# Nanobody design against an actinomycete dehydratase

The target is a dehydratase from Actinomycetes, or possibly one domain of it.

Target sequence: MTSVETPTQKTIKIKELRALIDVELGPSKVQTISQERINLFAEATGDWQWIHTDPEKAKDSPFGSTIAHGFLVLSLIAGINQDLLQITDAKNRLNYGLDRVRFPASLPVDSLVHGYTTLRSVQSVPKGIQLKFEVRVQAVGQTKPVCIAEFISLIPGERLDTED

Starting nanobody, numbered sequentially like the target: QVKLQESGGGLVQPGGSLRLSCASSVPLSSLVVMGWYRQAPGKQRELVAGITLKKRINYADSVKGRFTISRDDAKNTVFLQMNSLTTEDTAVYYCNAYLIEDQRAYDYWGQGTQVTVSS

The two are predicted to dock like this:
């Protein structure tokens, strides 16, 4: 009979982070990447390349439509992580950095997108607890991601218990 | 609850044709993306063809020009017309659909129908 794959998201405490390592969460809440959103990103960043912002010219491109900026798609990863993983005793979570980012596919305008995140490591560092995630962003109904990012988050002023 | 039922699979000779059908228990207008995936033994499931509510169609490169996805909203059915079949097309073909509930996409899978291309 018909099966369904249900979304997985977690609400946890800091002490539970290590148990989540290598457990994929997702998909996140769906977002529509409209031409209006793309144009707002172009305005904000100054990137007005025609492939993103000129629907008439983009109709004749290999994509058949405008496409979102790769960096627009990348910018979604913090919200995706916050949707999928709530850490109730972390006061703050800072976007600390990225290691590797890839853009394997383009995202056509009006695509529905969501993402998945996997916690890969959890470390106490002098400034707090450092978390490394692998985040992938996909159009709904596609398996090839439009963005894969190794995302580094920091919980400042906290540390992991050494043993429980 | 969404129910998906595939039909139309079977044995066919190379160069032949088959038409797969996927009947939905809900109106197709409630499903934001529908499509077909396939999985050959020992391989990962791969997208074959997809169609969105806004009629955007996507095909795997390996089937472009040979396969055609279409939908009949009145019959709540999506079709995959498969022409010029080769042995590389042998797989279980799954109907797949996405429903958004509470802002999240739930993805539904049929049981699959076997397509075998053999001399």
């Amino acid at each position: 009979m018909t099966s369904v794959e249900t979304p997985t998201q977690k609400t946890i405490k800091i002490k539970e982070l290590r148990a989540l390592i290598d457990v994929e969460l997702g998909p996140s809440k769906v977002q529509t990447i409209s031409q209006e959103r793309i144009n707002l990103f172009a305005e904000a960043t100054g990137d007005w390349q025609w492939i993103h912002t000129d629907p008439e010219k983009a109709k004749d491109s290999p994509f058949g439509s405008t496409i979102a900026h790769g960096f627009l798609v990348l910018s979604l990863i913090a919200g995706i992580n916050q949707d999928l993983l709530q850490i109730t005793d972390a006061k703050n979570r800072l976007n600390y950095g990225l290691d590797r980012v890839r853009f394997p596919a383009s995202l056509p305008v009006d695509s529905l997108v969501h993402g998945y995140t996997t916690l890969r490591s959890v470390q106490s560092v002098p400034k707090g607890i450092q978390l490394k995630f692998e985040v992938r962003v996909q159009a709904v109904g596609q398996t090839k991601p439009v963005c894969i990012a190794e995302f580094i988050s920091l919980i400042p002023g906290e540390r992991l218990d050494t043993e429980d | 609850q969404v129910k998906l039922q595939e039909s139309g699979g079977g044995l066919v000779q190379p160069g032949g044709s088959l038409r797969l059908s996927c009947a939905s228990s809900v109106p197709l207008s409630s499903l934001v993306v529908m499509g077909w995936y396939r999985q050959a033994p020992g391989k990962q499931r791969e997208l074959v063809a997809g169609i969105t509510l806004k009629k955007r169609i996507n095909y795997a490169d390996s089937v472009k020009g040979r396969f055609t996805i279409s939908r009949d909203d009145a019959k709540n059915t999506v079709f995959l017309q498969m022409n010029s079949l080769t042995t590389e097309d042998t797989a279980v073909y799954y109907c797949n659909a996405y429903l958004i509930e509470d802002q999240r996409a739930y993805d539904y899978w049929g049981q699959g129908t076997q397509v075998t291309v053999s001399s």

Every structure and outcome here comes from computation, so the rankings reflect predicted interfaces rather than measured affinities.

## The three CDR loops

With tyrosine in place of Val32 in CDR1, the design ranked lower than the starting nanobody. The valine had rested against the target's Leu112, a pairing of two nonpolar side chains. The tyrosine variant had no reliable predicted binding arrangement, suggesting that a large ring is hard to accommodate here.

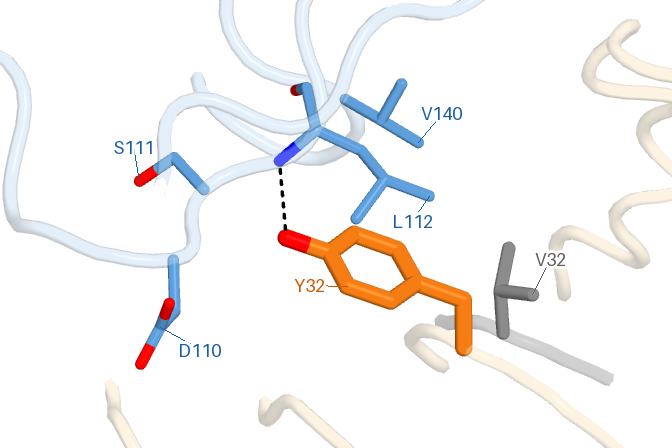
Tyrosine (orange) in place of Val32 (gray), with target residues including Leu112 and Val140 in blue. Dashes in these pictures mark polar contacts in a single prediction; some don't hold up in repeat predictions, and the text doesn't count them.

Tryptophan in place of Gln103 in CDR3 was strongly disfavored by the calculation. Glutamine had lain against the target's Lys29 while the two backbones formed a hydrogen bond at target Val30. The variant could not be placed with confidence. A rigid double ring may prevent the close approach that backbone pairing requires.

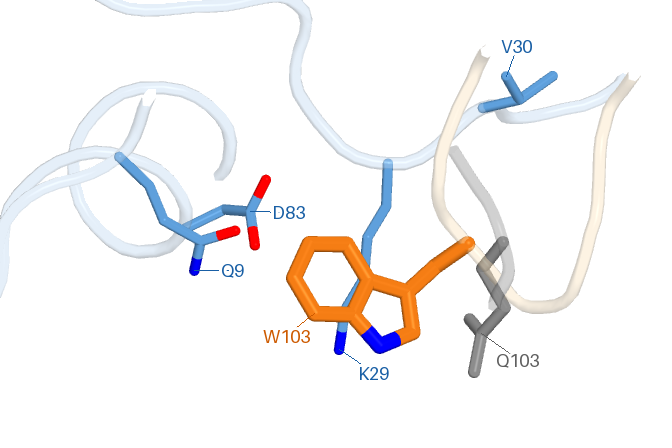
Tryptophan in place of Gln103, overlaid on the earlier design's pose near target Lys29 and Val30.

Putting leucine in place of Asn58 in CDR2 made the modelled interface deteriorate sharply. Asparagine had formed a hydrogen bond with the target's Gln142, which leucine's side chain cannot do. No dependable complex emerged, hinting that this spot prefers a polar group.

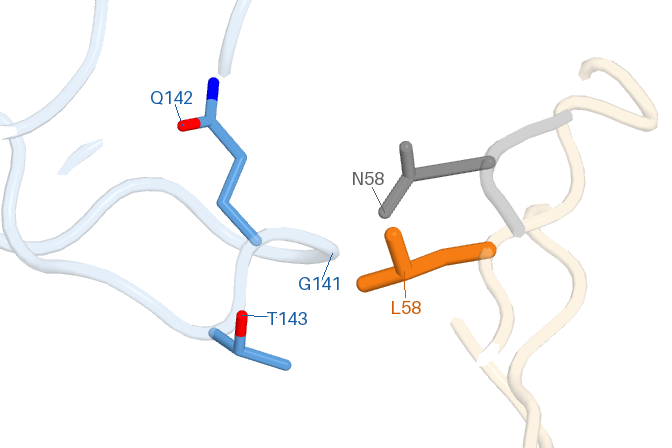
Leucine in place of Asn58, beside target Gly141, Gln142 and Thr143.

Back in CDR1, methionine in place of Val32 ranked far below the starting nanobody. Methionine is nonpolar, like the valine that touched target Leu112, yet its binding arrangement was uncertain. Since tyrosine also fared poorly, the site probably suits a compact side chain.

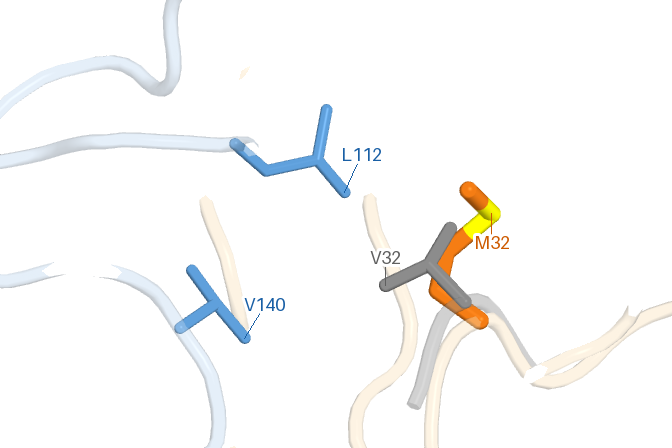
Methionine in place of Val32, with target Leu112 and Val140.

## CDR3 and the target's N-terminal segment

The next design combined aspartate in place of Asn58 with lysine in place of Asp107, and the modelled interface improved. The binder's Asp107 had sat close to the target's Glu5, putting two negative charges together. Lysine removed that pairing while keeping both the backbone hydrogen bond and the packing against Glu5.

Asp58 only grazed target Gln142, without the asparagine's hydrogen bond. The binder's Tyr37 also lost a hydrogen bond to target Gly141, and its Ala105 eased away from Val140. Relief of charge repulsion is a plausible explanation for the gain, but neither mutation was tested alone. Both were carried forward in the best design so far.

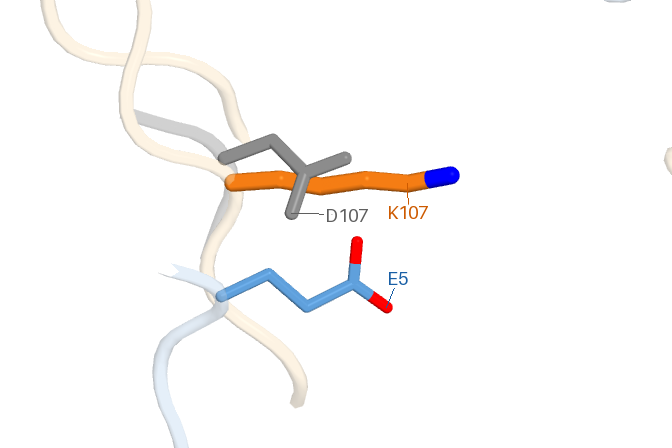
Lysine in place of Asp107, next to target Glu5.

Arginine in place of Tyr106 left the ranking essentially unchanged and was not kept. Tyrosine had lain across the target's Val4, Thr6 and Pro7, and arginine still covered Val4 and Pro7. The hydrocarbon stretch of its side chain can apparently stand in for the ring.

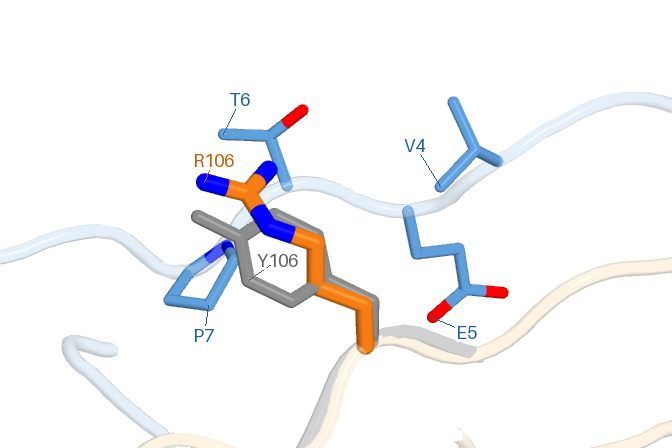
Arginine in place of Tyr106, along target Val4, Glu5, Thr6 and Pro7.

Tyrosine in place of Ile100 was expected to reduce affinity. Isoleucine had nestled against the target's Val30, whereas the ring reached Thr32 and Leu112 on the target instead. The binder's Tyr59 gained a backbone hydrogen bond to target Thr143, but its Tyr98, Arg104 and Trp109 each lost a contact. The larger side chain seems to have unsettled the fit well beyond its own position.

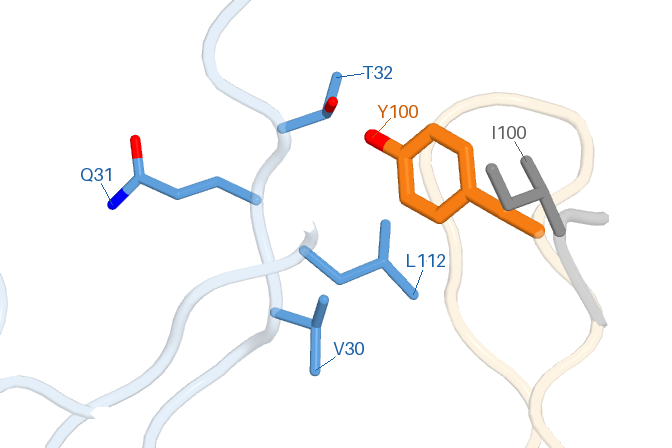
Tyrosine in place of Ile100 near target Val30, Thr32 and Leu112, with the old binder overlaid on the new pose.

A design with leucine in place of Ala105 and valine in place of Lys107 ranked much lower than the best design so far. Ala105 had only brushed the target's Pro7, Pro27, Val30, His114 and Val140, while Lys107 had run alongside Glu5. The variant yielded no trustworthy complex. Crowding at 105, loss of the lysine, or both could be responsible.

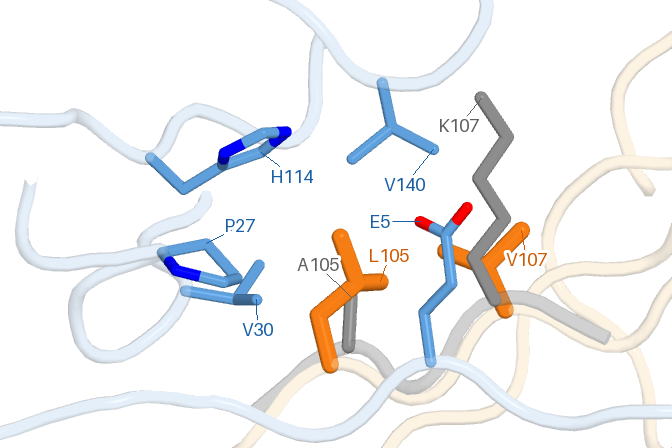
Leucine in place of Ala105 and valine in place of Lys107, with target Glu5, Pro27, Val30, His114 and Val140.

The calculation also heavily disfavored leucine in place of Tyr98 together with tryptophan in place of Ala105. Tyr98 had covered the target's Val140 and Gly141, and again the variant's placement was unreliable. Both designs that enlarged Ala105 fared badly, so its light contacts may not signal usable space. Each carried a second mutation, however, which leaves the cause open.

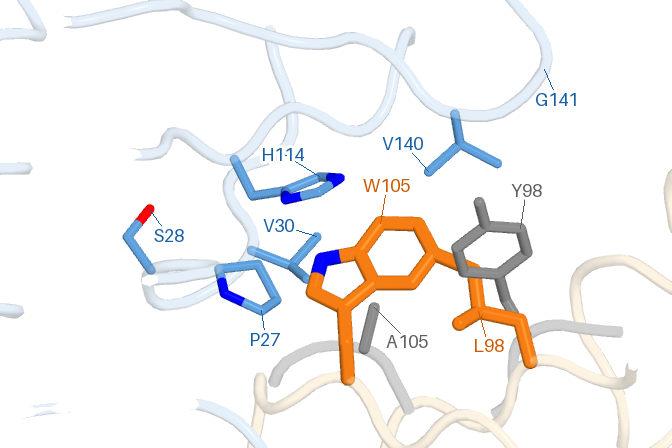
Leucine in place of Tyr98 and tryptophan in place of Ala105, with target Pro27, Val30, His114, Val140 and Gly141.

With alanine in place of Lys107, the modelled interface deteriorated. The backbone hydrogen bond and packing at target Glu5 disappeared, leaving only faint contact with Ser3 and Val4, and the nanobody shifted. It gained contacts, including a salt bridge from its Lys54 to target Asp110, but lost others at the target's Thr2, Val30 and Gly141. Alanine has the same backbone atoms as lysine, so the longer side chain probably helps hold them in position.

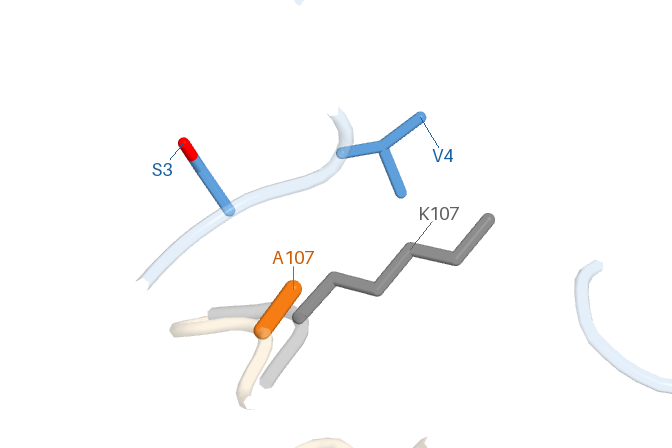
Alanine in place of Lys107 near target Ser3 and Val4, with the old binder overlaid on the new pose.

## Around the target's Pro108 and Val140

Proline in place of Arg56 in CDR2 ranked about level with the best design so far and was not adopted. Arginine had leaned on the target's Pro108, while proline made no consistent contact with the target. That interaction therefore appears to contribute little.

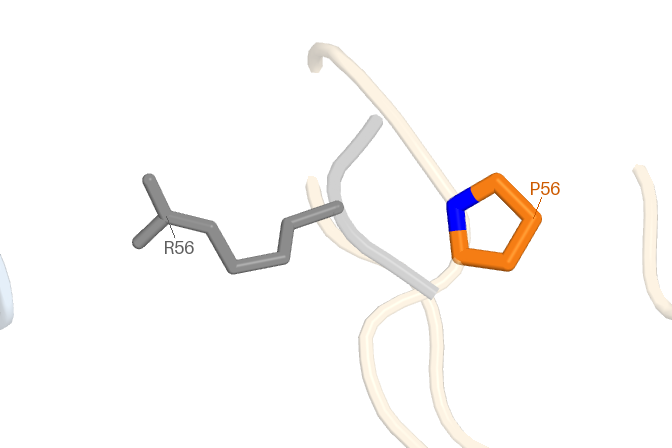
Proline in place of Arg56, with the old binder overlaid on the new pose and no target residue near enough to draw.

Asparagine in place of Val33 in CDR1 made little difference to predicted affinity, so valine stayed. It had packed against the target's Val140, whereas asparagine formed a hydrogen bond to that residue's backbone and touched Gly141. This looks like an even trade of nonpolar contact for polar contact.

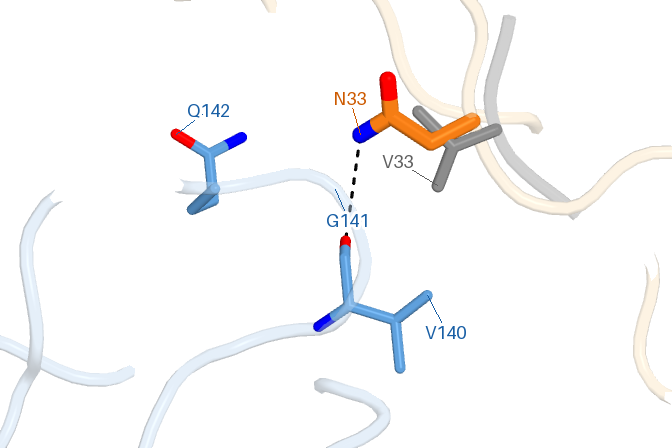
Asparagine in place of Val33, beside target Val140, Gly141 and Gln142.

## CDR3 near the target's Glu5 and His114

Histidine in place of Lys107 produced a large drop in the ranking. The backbone hydrogen bond with target Glu5 survived, but the packing against it did not. Among other changes, the binder's Tyr98 traded contact with target Gly141 for His114, and its Arg104 lost a hydrogen bond to Pro27.

Histidine is shorter than lysine and usually neutral, so it may complement a glutamate less well, as alanine would too. The contacts do not explain why the drop was larger than with alanine.

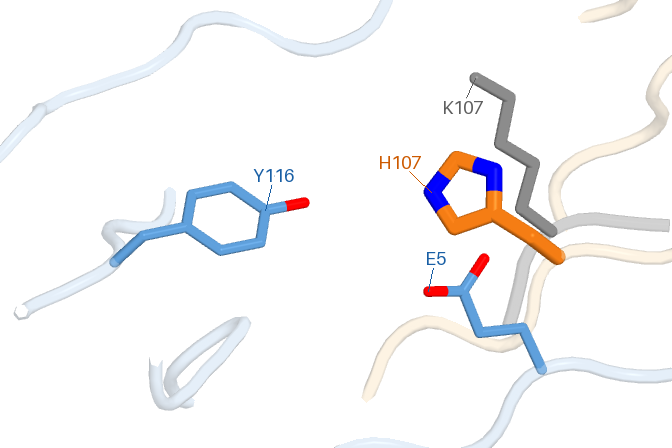
Histidine in place of Lys107, with target Glu5 and Tyr116.

Methionine in place of Tyr98 was favored by the calculation and joined Asp58 and Lys107 in the best design so far. Tyrosine had contacted the target's Val140 and Gly141; methionine kept Val140 and settled against His114. The binder's Lys107 gained a hydrogen bond to target Tyr116, although Arg104 lost its bond to Pro27 and Trp109 its packing on Glu5. A flexible nonpolar chain may follow this surface better than a rigid ring.

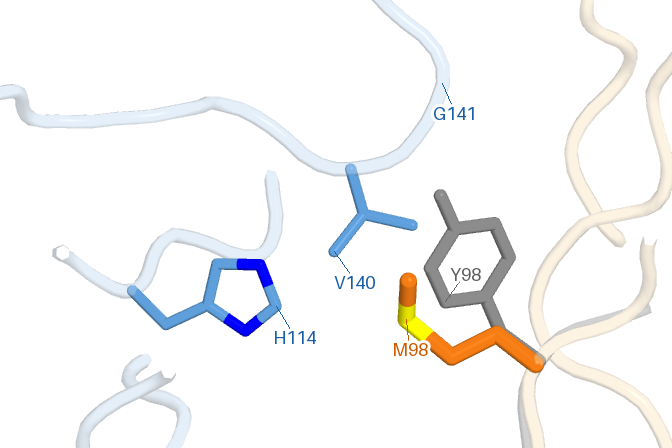
Methionine in place of Tyr98, with target His114, Val140 and Gly141.

## The target's Val140 loop and Asp83

With leucine in place of Thr52 in CDR2, the design ranked lower. Threonine had scarcely reached the target's Val140 and Gly141, and leucine pressed against both. The binder's Trp109 regained its packing on target Glu5, but Arg56 lost contact with Pro108 and Asp58 lost a hydrogen bond it had been making to Thr143. The added bulk may have nudged the rest of CDR2 out of position.

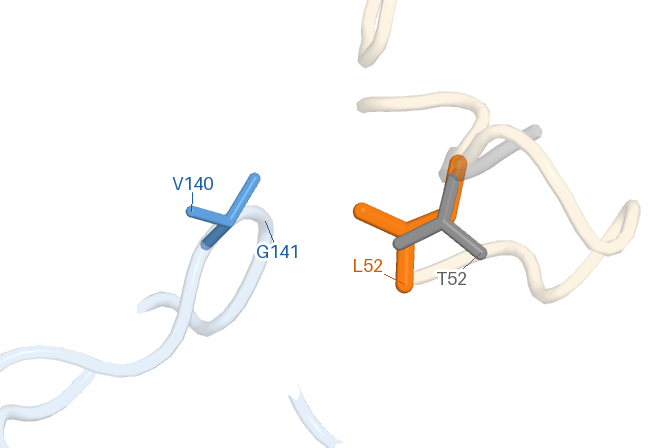
Leucine in place of Thr52, beside target Val140 and Gly141.

Arginine in place of Tyr59, paired with alanine in place of Arg104, was expected to reduce affinity substantially. At binder position 59, both side chains made only marginal contact with target Thr143. Arg104, however, had packed against the target's Pro7 and Lys29 and, despite Lys29's like charge, formed a salt bridge with Asp83. Alanine merely skimmed Pro7.

The binder's Tyr106 also left target Val4, while Asp58 gained packing on Thr143. Losing Arg104 is the likelier cause of the drop, though no design separated the two mutations.

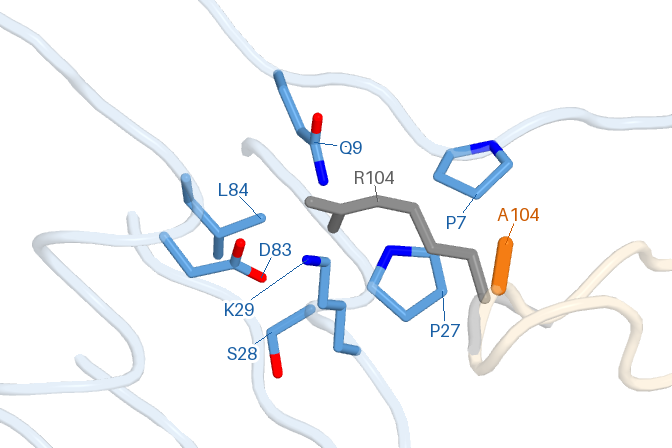
Alanine in place of Arg104, with target Pro7, Pro27, Lys29 and Asp83.

Alanine in place of Val33 was expected to enhance affinity and was kept. Valine's packing against target Val140 gave way to a light touch on Val140 and Gly141, while the binder's Arg104 recovered its hydrogen bond to the backbone of target Pro27. Asparagine, close to valine in size, had changed little, so a smaller side chain may let the surrounding loops settle more comfortably.

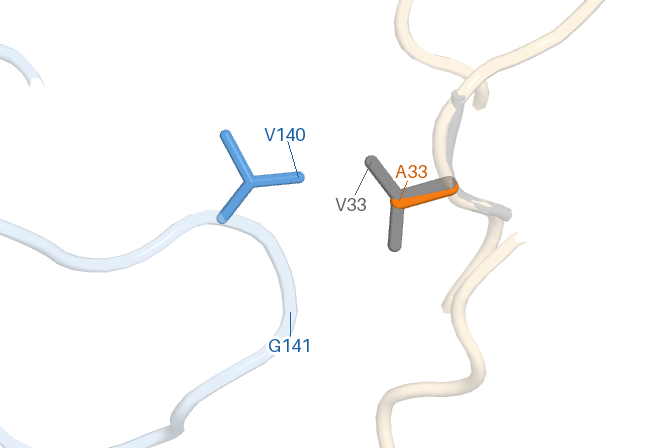
Alanine in place of Val33, beside target Val140 and Gly141.

## What this target wants from a binder

The best design overall carried Ala33, Asp58, Met98 and Lys107. It ranked far above the starting nanobody, and its interface was predicted with confidence.

Final sequence: QVKLQESGGGLVQPGGSLRLSCASSVPLSSLVAMGWYRQAPGKQRELVAGITLKKRIDYADSVKGRFTISRDDAKNTVFLQMNSLTTEDTAVYYCNAMLIEDQRAYKYWGQGTQVTVSS

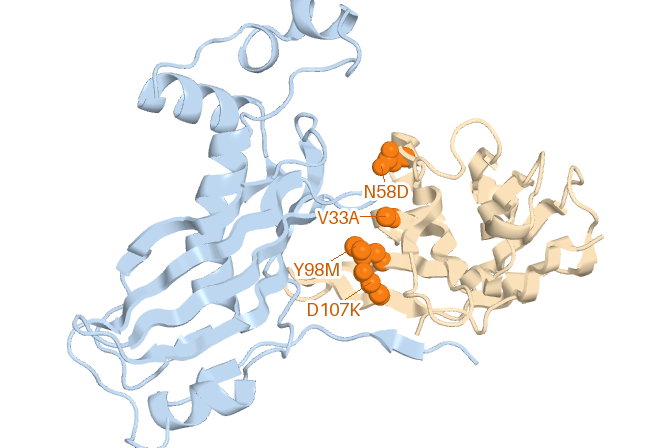
The whole final complex, with the target in pale blue, the binder in pale orange and side chains that differ from the start as orange spheres.

The predictions favor a binder that runs along the target's N-terminal segment. Binder residues Leu4, Lys107, Trp109 and Gln111 made hydrogen bonds there, while Tyr106 and Tyr108 supplied packing. Lysine, long and positively charged, suited position 107 beside target Glu5, where alanine and histidine ranked lower. Position 106 tolerated arginine.

Elsewhere in CDR3, the calculations favor keeping Gln103 and Ile100 against target Val30, arginine at 104 to reach Asp83, and flexible, nonpolar methionine at 98 against His114 and Val140. In CDR1 they prefer compact side chains, with Val32 on target Leu112 and Ala33 near Val140. Position 58 appears to need a polar group: in the final model, aspartate formed hydrogen bonds with target Thr143, while the binder's Asp61 made a salt bridge with Lys144.

The main thing to avoid, by these predictions, is extra bulk. Larger side chains at binder positions 32, 52, 100 and 103 all ranked lower, as did both double mutants that enlarged Ala105.